Designing a nanobody against an ANR family transcriptional regulator

A methionine, set in a loop between a short strand and a helix, marks the binding site on our target, an ANR family transcriptional regulator from Pasteurellaceae. All structures and changes in binding here come from computation, not measurement.

Target sequence: MCKGRKMEMNYKELSGLAREVERAGDLSYAASVWHKAAGKAKKEANKQWAVRRAAFCERWCGRIEKEKNNDGAVVTTR

Starting nanobody, numbered sequentially along its chain: QLQLVESGGGLVQPGGSLRLSCEASGFTLSSYSIGWYRQAPGKQRELVAFIFRDGNTIYADSVKGRFTISRDNAKNTVYLQMNSLRPEDTAIYYCAALIGDDYDIYAYWGKGTPVTVSS

In silico complex, binder last:
């Protein structure tokens, strides 16, 4: 079978990706992947973990965006 | 239509090296984030490495320093150079292209190429 197969990713695949994207500093994309991972979690602990990581990424990302919007220049956050 | 074809797997001794290839057809490889997952017997498929559209790369902790992902846009191919192979690297290696937006992430998967690291 030579055709590509479009398939949904499971929790392990998504959370692994989210973790490495987060560590690489792309918090907006990391939050999106953590949210998708939470939706695929079968264990409550995994779901809660993914939700907490998504919230962390969103909160930190929003603070950086707020600082950037101050005068159009990048501002170092504390 | 999108197609991803993996090659380069095989049997290798611990400490050896292999180079996996993933050739894309039906799309321009640089328009997608592309990389590798692997699945060992009895386990879930796990991230190995990805190269994003902008050229940035990520690696699972278990392979950092041993594996290198690279892209050759002229050949529409992504490579995984695997050095210092260990028995725990034994798995079927799958090429994947990420599609979708912030809230709808899917992958196109290849068929996989088996890698066995054994004495």
């Amino acid at each position: 079978m030579c055709k590509g197969r479009k398939m949904e990713m499971n929790y392990k695949e998504l959370s692994g990706l989210a973790r490495e994207v987060e560590r690489a500093g792309d918090l907006s994309y990391a939050a999106s992947v953590w949210h998708k991972a939470a939706g695929k979690a079968k264990k409550e602990a995994n779901k809660q973990w993914a939700v907490r990581r998504a919230a962390f990424c969103e909160r930190w990302c929003g603070r950086i965006e707020k600082e950037k919007n101050n005068d159009g220049a990048v501002v170092t956050t504390r | 239509q999108l197609q991803l074809v993996e090659s380069g797997g095989g049997l290798v001794q611990p400490g050896g090296s292999l180079r996996l290839s993933c050739e894309a057809s039906g799309f321009t490889l640089s328009s997608y984030s592309i990389g590798w997952y692997r699945q060992a017997p009895g386990k879930q498929r796990e991230l190995v490495a990805f190269i994003f559209r902008d050229g940035n790369t990520i690696y699972a902790d278990s392979v950092k320093g041993r594996f290198t992902i690279s892209r050759d846009n002229a050949k529409n191919t992504v490579y995984l150079q695997m050095n210092s192979l260990r028995p725990e690297d034994t798995a079927i290696y799958y090429c994947a292209a990420l599609i979708g937006d912030d809230y709808d992430i899917y992958a196109y998967w290849g068929k996989g190429t088996p890698v066995t690291v054994s004495s």

That methionine, the target's Met9, meets the binder's Tyr37, Leu98 and Ala107. The binder's CDR3 runs along the target strand from Lys6 to Glu8, while its framework and CDR2 face the helix bearing Glu13, Glu20 and Arg23. Each variant is built on, and compared with, the best design so far.

1. For Ala107→Phe, predicted binding to the target is far lower. Ala107, in CDR3, makes a backbone hydrogen bond with the target's Met7 and rests against Met9. The variant cannot be placed reliably, but a ring plausibly does not fit where the backbones come so close.

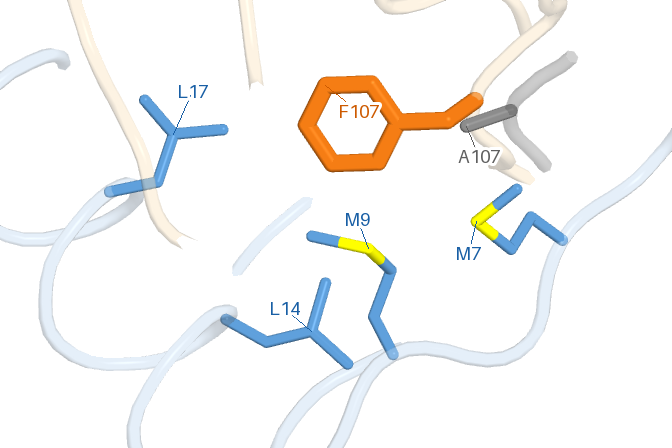
Ala107→Phe, with the old side chain gray, the new one orange, and target Met7, Met9, Leu14 and Leu17 blue. Only one of the repeated predictions is pictured each time, with dashes for its possible hydrogen bonds; the discussion ignores those that don't recur across predictions.

2. If Tyr106→Lys + Ala107→Met is introduced, binding is predicted to weaken. Tyr106 lies across the target's Lys6 and Glu8. The new arrangement is uncertain, and either losing that aromatic surface or crowding position 107 could be responsible.

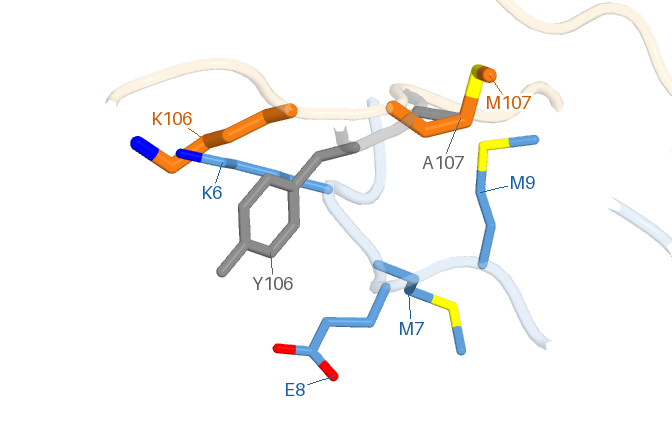
Tyr106→Lys + Ala107→Met, overlaid on the earlier pose beside target Lys6 through Met9.

3. The computed effect of Tyr103→Met + Ala107→Leu on binding is strongly unfavorable. Tyr103 only grazes the target's Lys36, so suspicion falls on the larger side chain at 107, though no dependable structure confirms this.

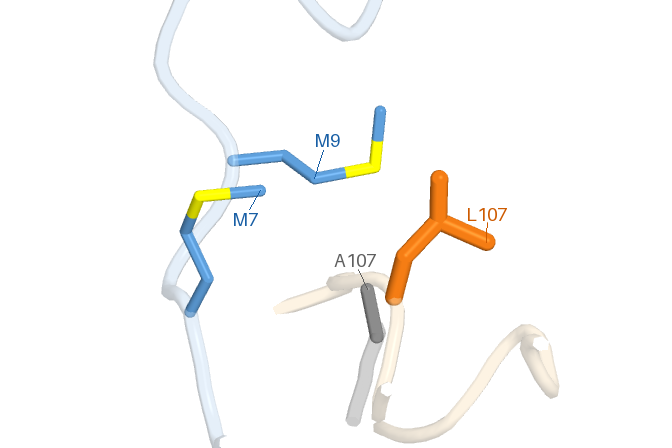
Ala107→Leu beside target Met7 and Met9.

4. Under Tyr59→Lys + Ala107→Gln, predicted affinity goes down sharply. Tyr59, in CDR2, has only marginal contact with the target's Glu20. The new contacts are unknown, but glutamine would bring both bulk and polarity near the target's nonpolar Met9.

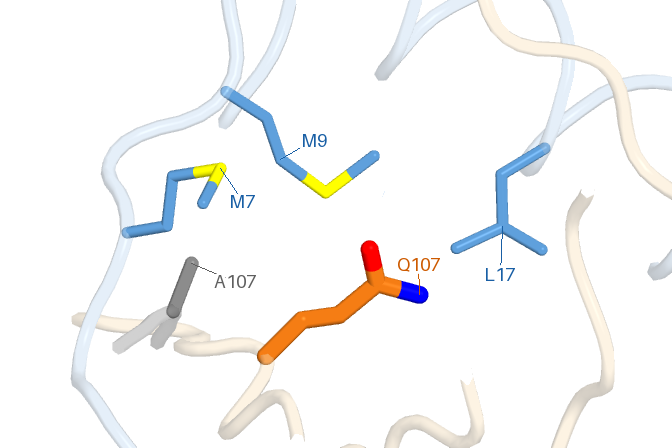
Ala107→Gln with target Met7, Met9 and Leu17.

5. With Asp104→Gly + Ile105→Leu, the binder is expected to bind much as before. Position 104 stays at the fringe, near the target's Lys36. Where Ile105 touches the target's Val33, leucine meets Met9, Leu14 and Lys36 and forms a backbone hydrogen bond with Met9. The binder's Phe52 gains contact with target Tyr29, but its Arg45 no longer leans on target Glu13, and its Lys64 loses a salt bridge to Glu20. Gains and losses appear to cancel, and the starting design stays.

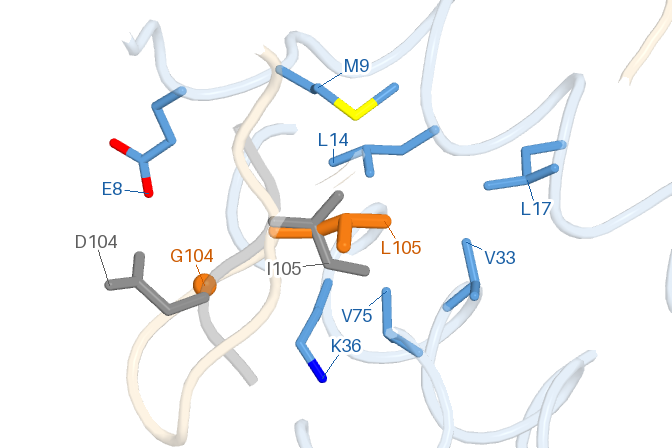
Asp104→Gly + Ile105→Leu among target Glu8, Met9, Leu14, Val33 and Lys36.

6. Given Ile58→His + Leu98→Gly, the binder is predicted to bind far worse. Ile58, in CDR2, rests on the target's Glu20, and Leu98, in CDR3, on Met9. No clear binding mode emerges, perhaps because both sites give up hydrophobic surface.

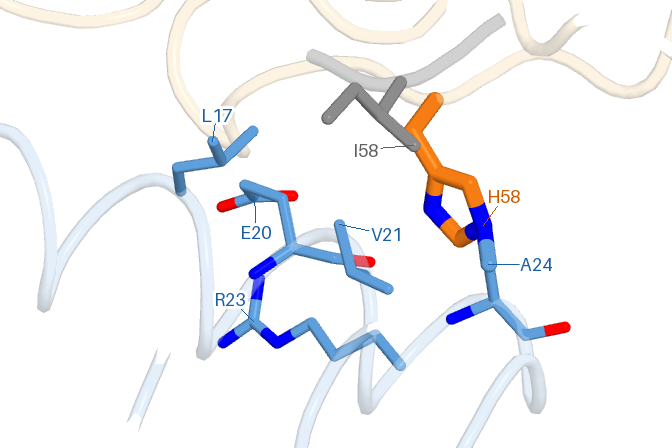
Ile58→His near target Leu17, Glu20, Val21, Arg23 and Ala24.

7. For Tyr106→Phe + Ala107→Lys, modelled binding is far lower. Phenylalanine keeps the ring that covers the target's Lys6 and Glu8, whereas lysine puts a long, charged chain where a methyl group meets Met9. Lysine is the likelier cause, although the complex is unresolved.

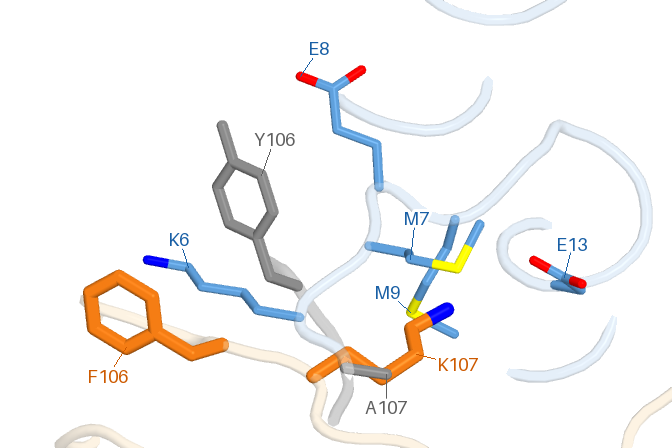
Tyr106→Phe + Ala107→Lys, overlaid on the earlier pose with target Lys6 through Met9 and Glu13.

8. If Ala107→Thr is introduced, binding is expected to weaken greatly. Threonine is only modestly larger than alanine, yet the pairing with the target's Met7 can no longer be modelled with confidence. Together with the earlier replacements, this suggests very little room at 107.

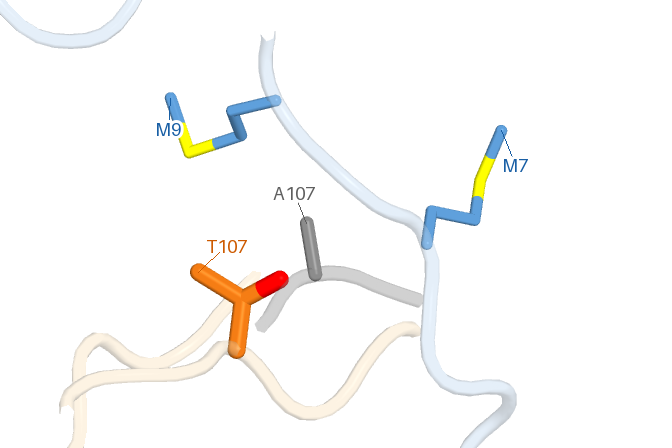
Ala107→Thr next to target Met7 and Met9.

9. The predicted effect of Tyr106→His + Ala107→Ile is unfavorable. Histidine offers the target's Lys6 and Glu8 a smaller ring, and isoleucine again enlarges 107. With no trustworthy structure, contacts cannot explain why the loss is milder than with threonine alone.

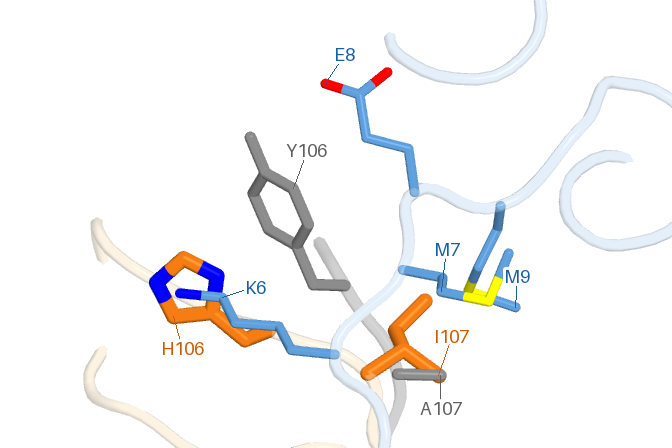
Tyr106→His + Ala107→Ile, overlaid on the earlier pose along target Lys6 through Met9.

10. Under Leu98→Phe + Tyr108→Arg, computed affinity falls steeply. Leu98 touches the target's Met9, and Tyr108 lies along Gly4, Arg5 and Lys6. The variant's placement is uncertain: that basic stretch may repel arginine, or phenylalanine may fit poorly.

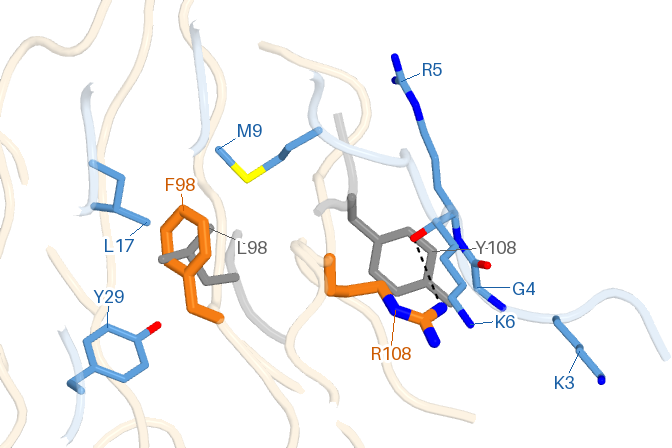
Leu98→Phe + Tyr108→Arg with target Gly4, Arg5, Lys6, Met9 and Leu17.

11. With Ile58→His + Leu98→Ile, the binder is predicted to bind far less avidly. The original residues meet the target's Glu20 and Met9 respectively, and their replacements cannot be located reliably. Histidine is shared with variant 6 and is a natural suspect, but position 98 may also need leucine's particular shape.

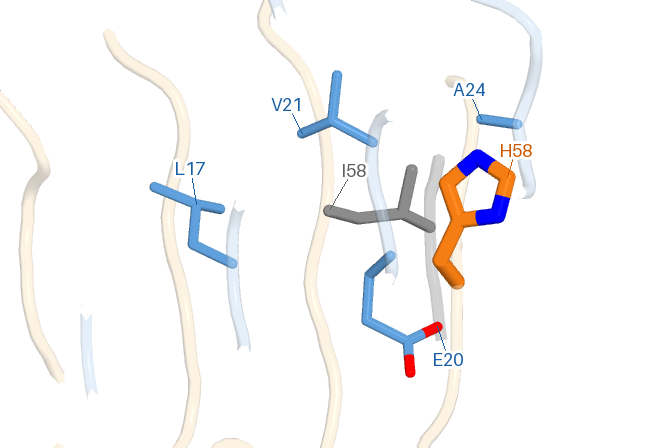
Ile58→His facing target Leu17, Glu20, Val21 and Ala24.

12. Given Ile99→Glu + Asp104→Thr, the binder is expected to bind better. In CDR3, Glu99 turns a nonpolar contact with the target's Lys6 into a salt bridge. Thr104 settles against the target's Glu8, which probably prefers a neutral neighbor to an acidic one. Elsewhere, the binder's Leu47 and Phe50 reach target Leu17 and its Phe52 reaches Tyr29, while its Tyr37 releases target Glu13 and its Lys64 loses the bridge to Glu20. Both mutations are carried forward.

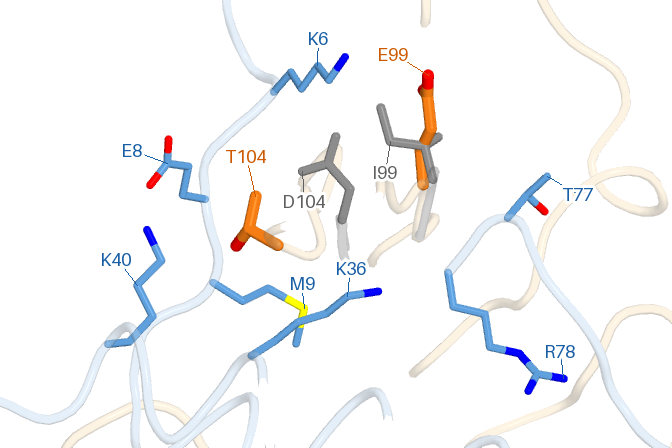
Ile99→Glu + Asp104→Thr with target Lys6, Glu8, Lys36 and Lys40.

13. For Ser31→Thr, predicted binding is about steady. Neither side chain at this CDR1 position makes lasting contact with the target, and the mutation is not kept.

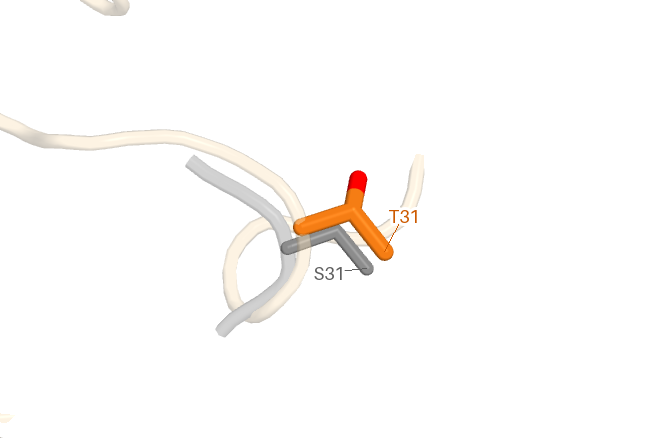
Ser31→Thr, with no target residue near enough to draw.

14. If Ser33→Asn + Phe52→Asp is introduced, binding is predicted to improve. In CDR1, Ser33 has no stable partner, but the longer asparagine forms a hydrogen bond with the target's Tyr29. In CDR2, Asp52 gives up phenylalanine's contacts with target Tyr29 and Arg78. The polar bond may outweigh the lost packing, though neither mutation is tested alone. Both are kept.

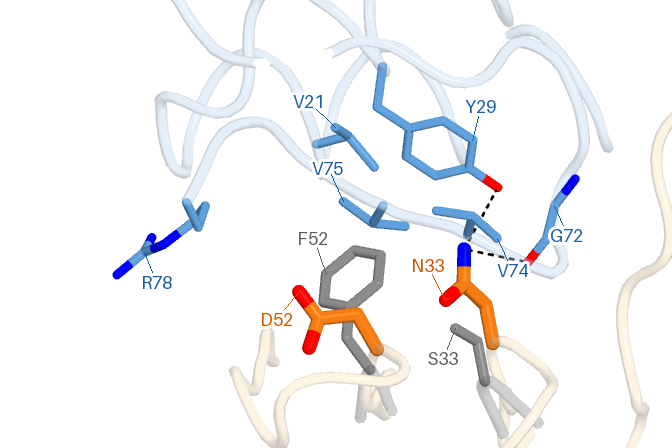
Ser33→Asn + Phe52→Asp around target Val21, Tyr29 and Arg78.

15. The modelled effect of Ile58→Trp + Thr104→Tyr is strongly unfavorable. Ile58 now nestles against Glu20, Val21 and Ala24 on the target helix, and Thr104 against Glu8. A large ring could overfill either site, but the variant gives no firm structure to check.

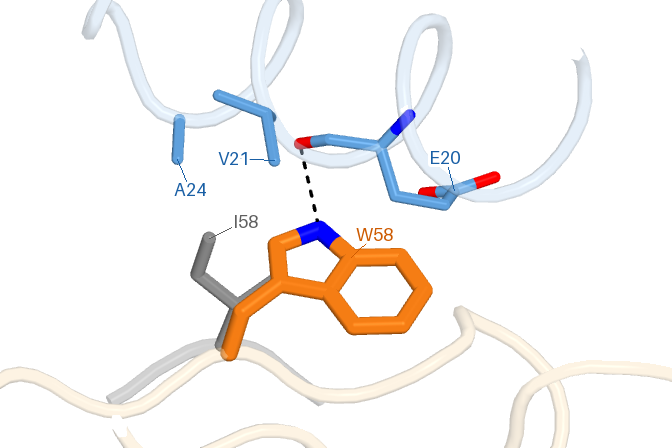
Ile58→Trp beside target Glu20, Val21 and Ala24.

16. Under Tyr108→Asp, predicted affinity goes down sharply. Tyrosine lies against the target's Lys6, whereas aspartate merely brushes Gly4, Arg5 and Lys6 and forms no salt bridge. This basic stretch seems to need a broad surface at 108 more than an opposite charge.

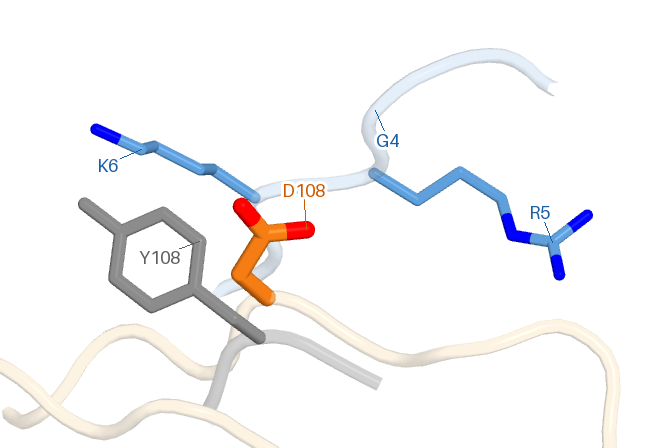
Tyr108→Asp alongside target Gly4, Arg5 and Lys6.

17. With Asp54→Ser + Leu98→Gly, the binder is expected to bind far less avidly. Asp54, in CDR2, has no consistent target contact, and Leu98 now only skims the target's Met9 and Leu17. These contacts explain little, and the new ones are uncertain. Glycine might loosen the base of CDR3.

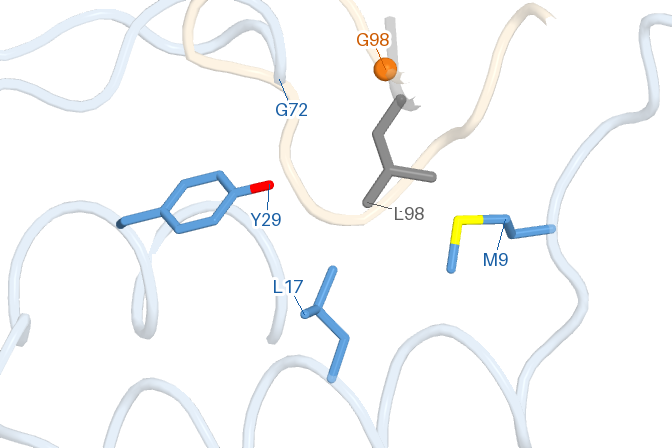
Leu98→Gly, overlaid on the earlier pose near target Met9, Leu17 and Tyr29.

18. Given Gly100→Asp, the binder is predicted to bind far better. Glycine at this CDR3 position scarcely reaches the target's Lys36. Aspartate forms a salt bridge with that lysine, and both rests against and hydrogen-bonds to the target's Tyr29. A short acidic side chain apparently suits both partners, and the mutation is kept.

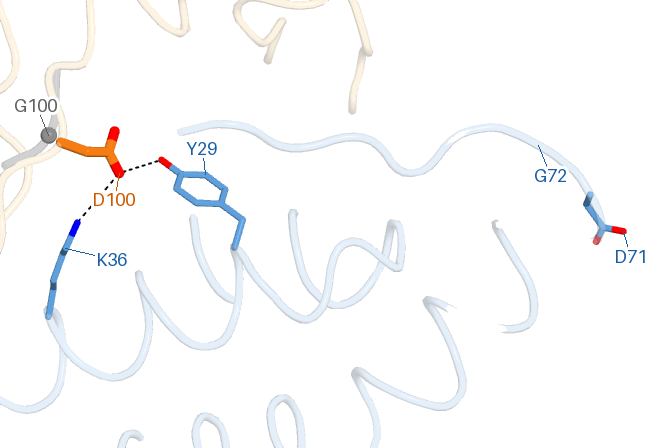
Gly100→Asp with target Tyr29, Lys36, Asp71 and Gly72.

19. For Asp100→Trp + Thr104→Glu, computed binding is far lower. Tryptophan touches the target's Tyr29, Ser32 and Lys36 but forfeits the hydrogen bond and salt bridge. Glu104 pairs with the target's Lys40, yet sits close to the like charge of Glu8. The binder shifts: its Tyr37 and Leu98 regain target Glu13 and Met9, while its Asp101 loses a backbone hydrogen bond to Lys36. The lost polar bonds and added repulsion probably outweigh the gains.

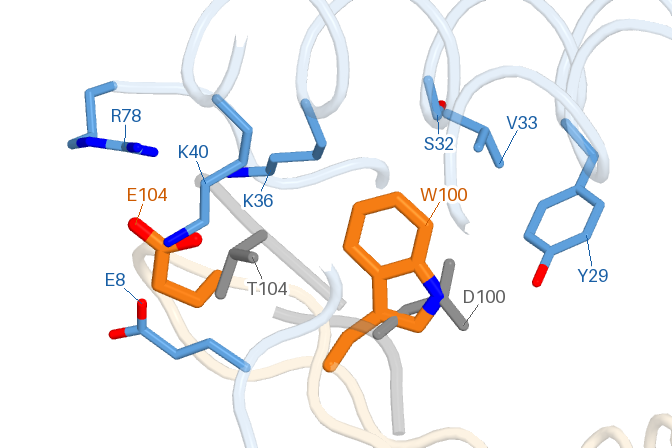
Asp100→Trp + Thr104→Glu, with the old binder overlaid on the new pose, near target Glu8, Tyr29, Ser32, Lys36 and Lys40.

The best design overall is variant 18, which carries Ser33→Asn + Phe52→Asp + Ile99→Glu + Gly100→Asp + Asp104→Thr. Its interface is modelled with confidence, and it is predicted to bind far better than the start.

Final sequence: QLQLVESGGGLVQPGGSLRLSCEASGFTLSSYNIGWYRQAPGKQRELVAFIDRDGNTIYADSVKGRFTISRDNAKNTVYLQMNSLRPEDTAIYYCAALEDDDYTIYAYWGKGTPVTVSS

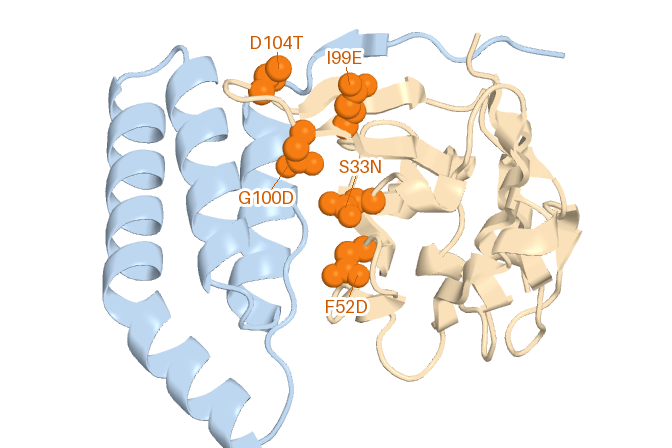
The final complex, with the target pale blue, the binder pale orange and the mutated side chains as orange spheres.

What does this target want? The predictions favor a CDR3 that pairs with the target's backbone, through Ile105 to Met9 and Ala107 to Met7. They favor alanine at 107, an aliphatic residue at 105, leucine at 98, and tyrosines at 106 and 108 against the target's Lys6. Along the target helix from Leu17 to Ala24, the binder's Leu47, Phe50 and Ile58 supply hydrophobic contact, and its Asp61 pairs with target Arg23.

The clearest polar preference is for aspartate at 100, serving the target's Tyr29 and Lys36. Glu99 with a small, neutral Thr104 is also favored, as is Asn33 with Asp52, but these are supported only as pairs, and the bonds first made by Glu99 and Asn33 are not among the final contacts. The predictions argue against enlarging 107 or putting a charge at 108 and, less directly, against rings at 58, glycine at 98, and an acid at 104 beside the target's Glu8.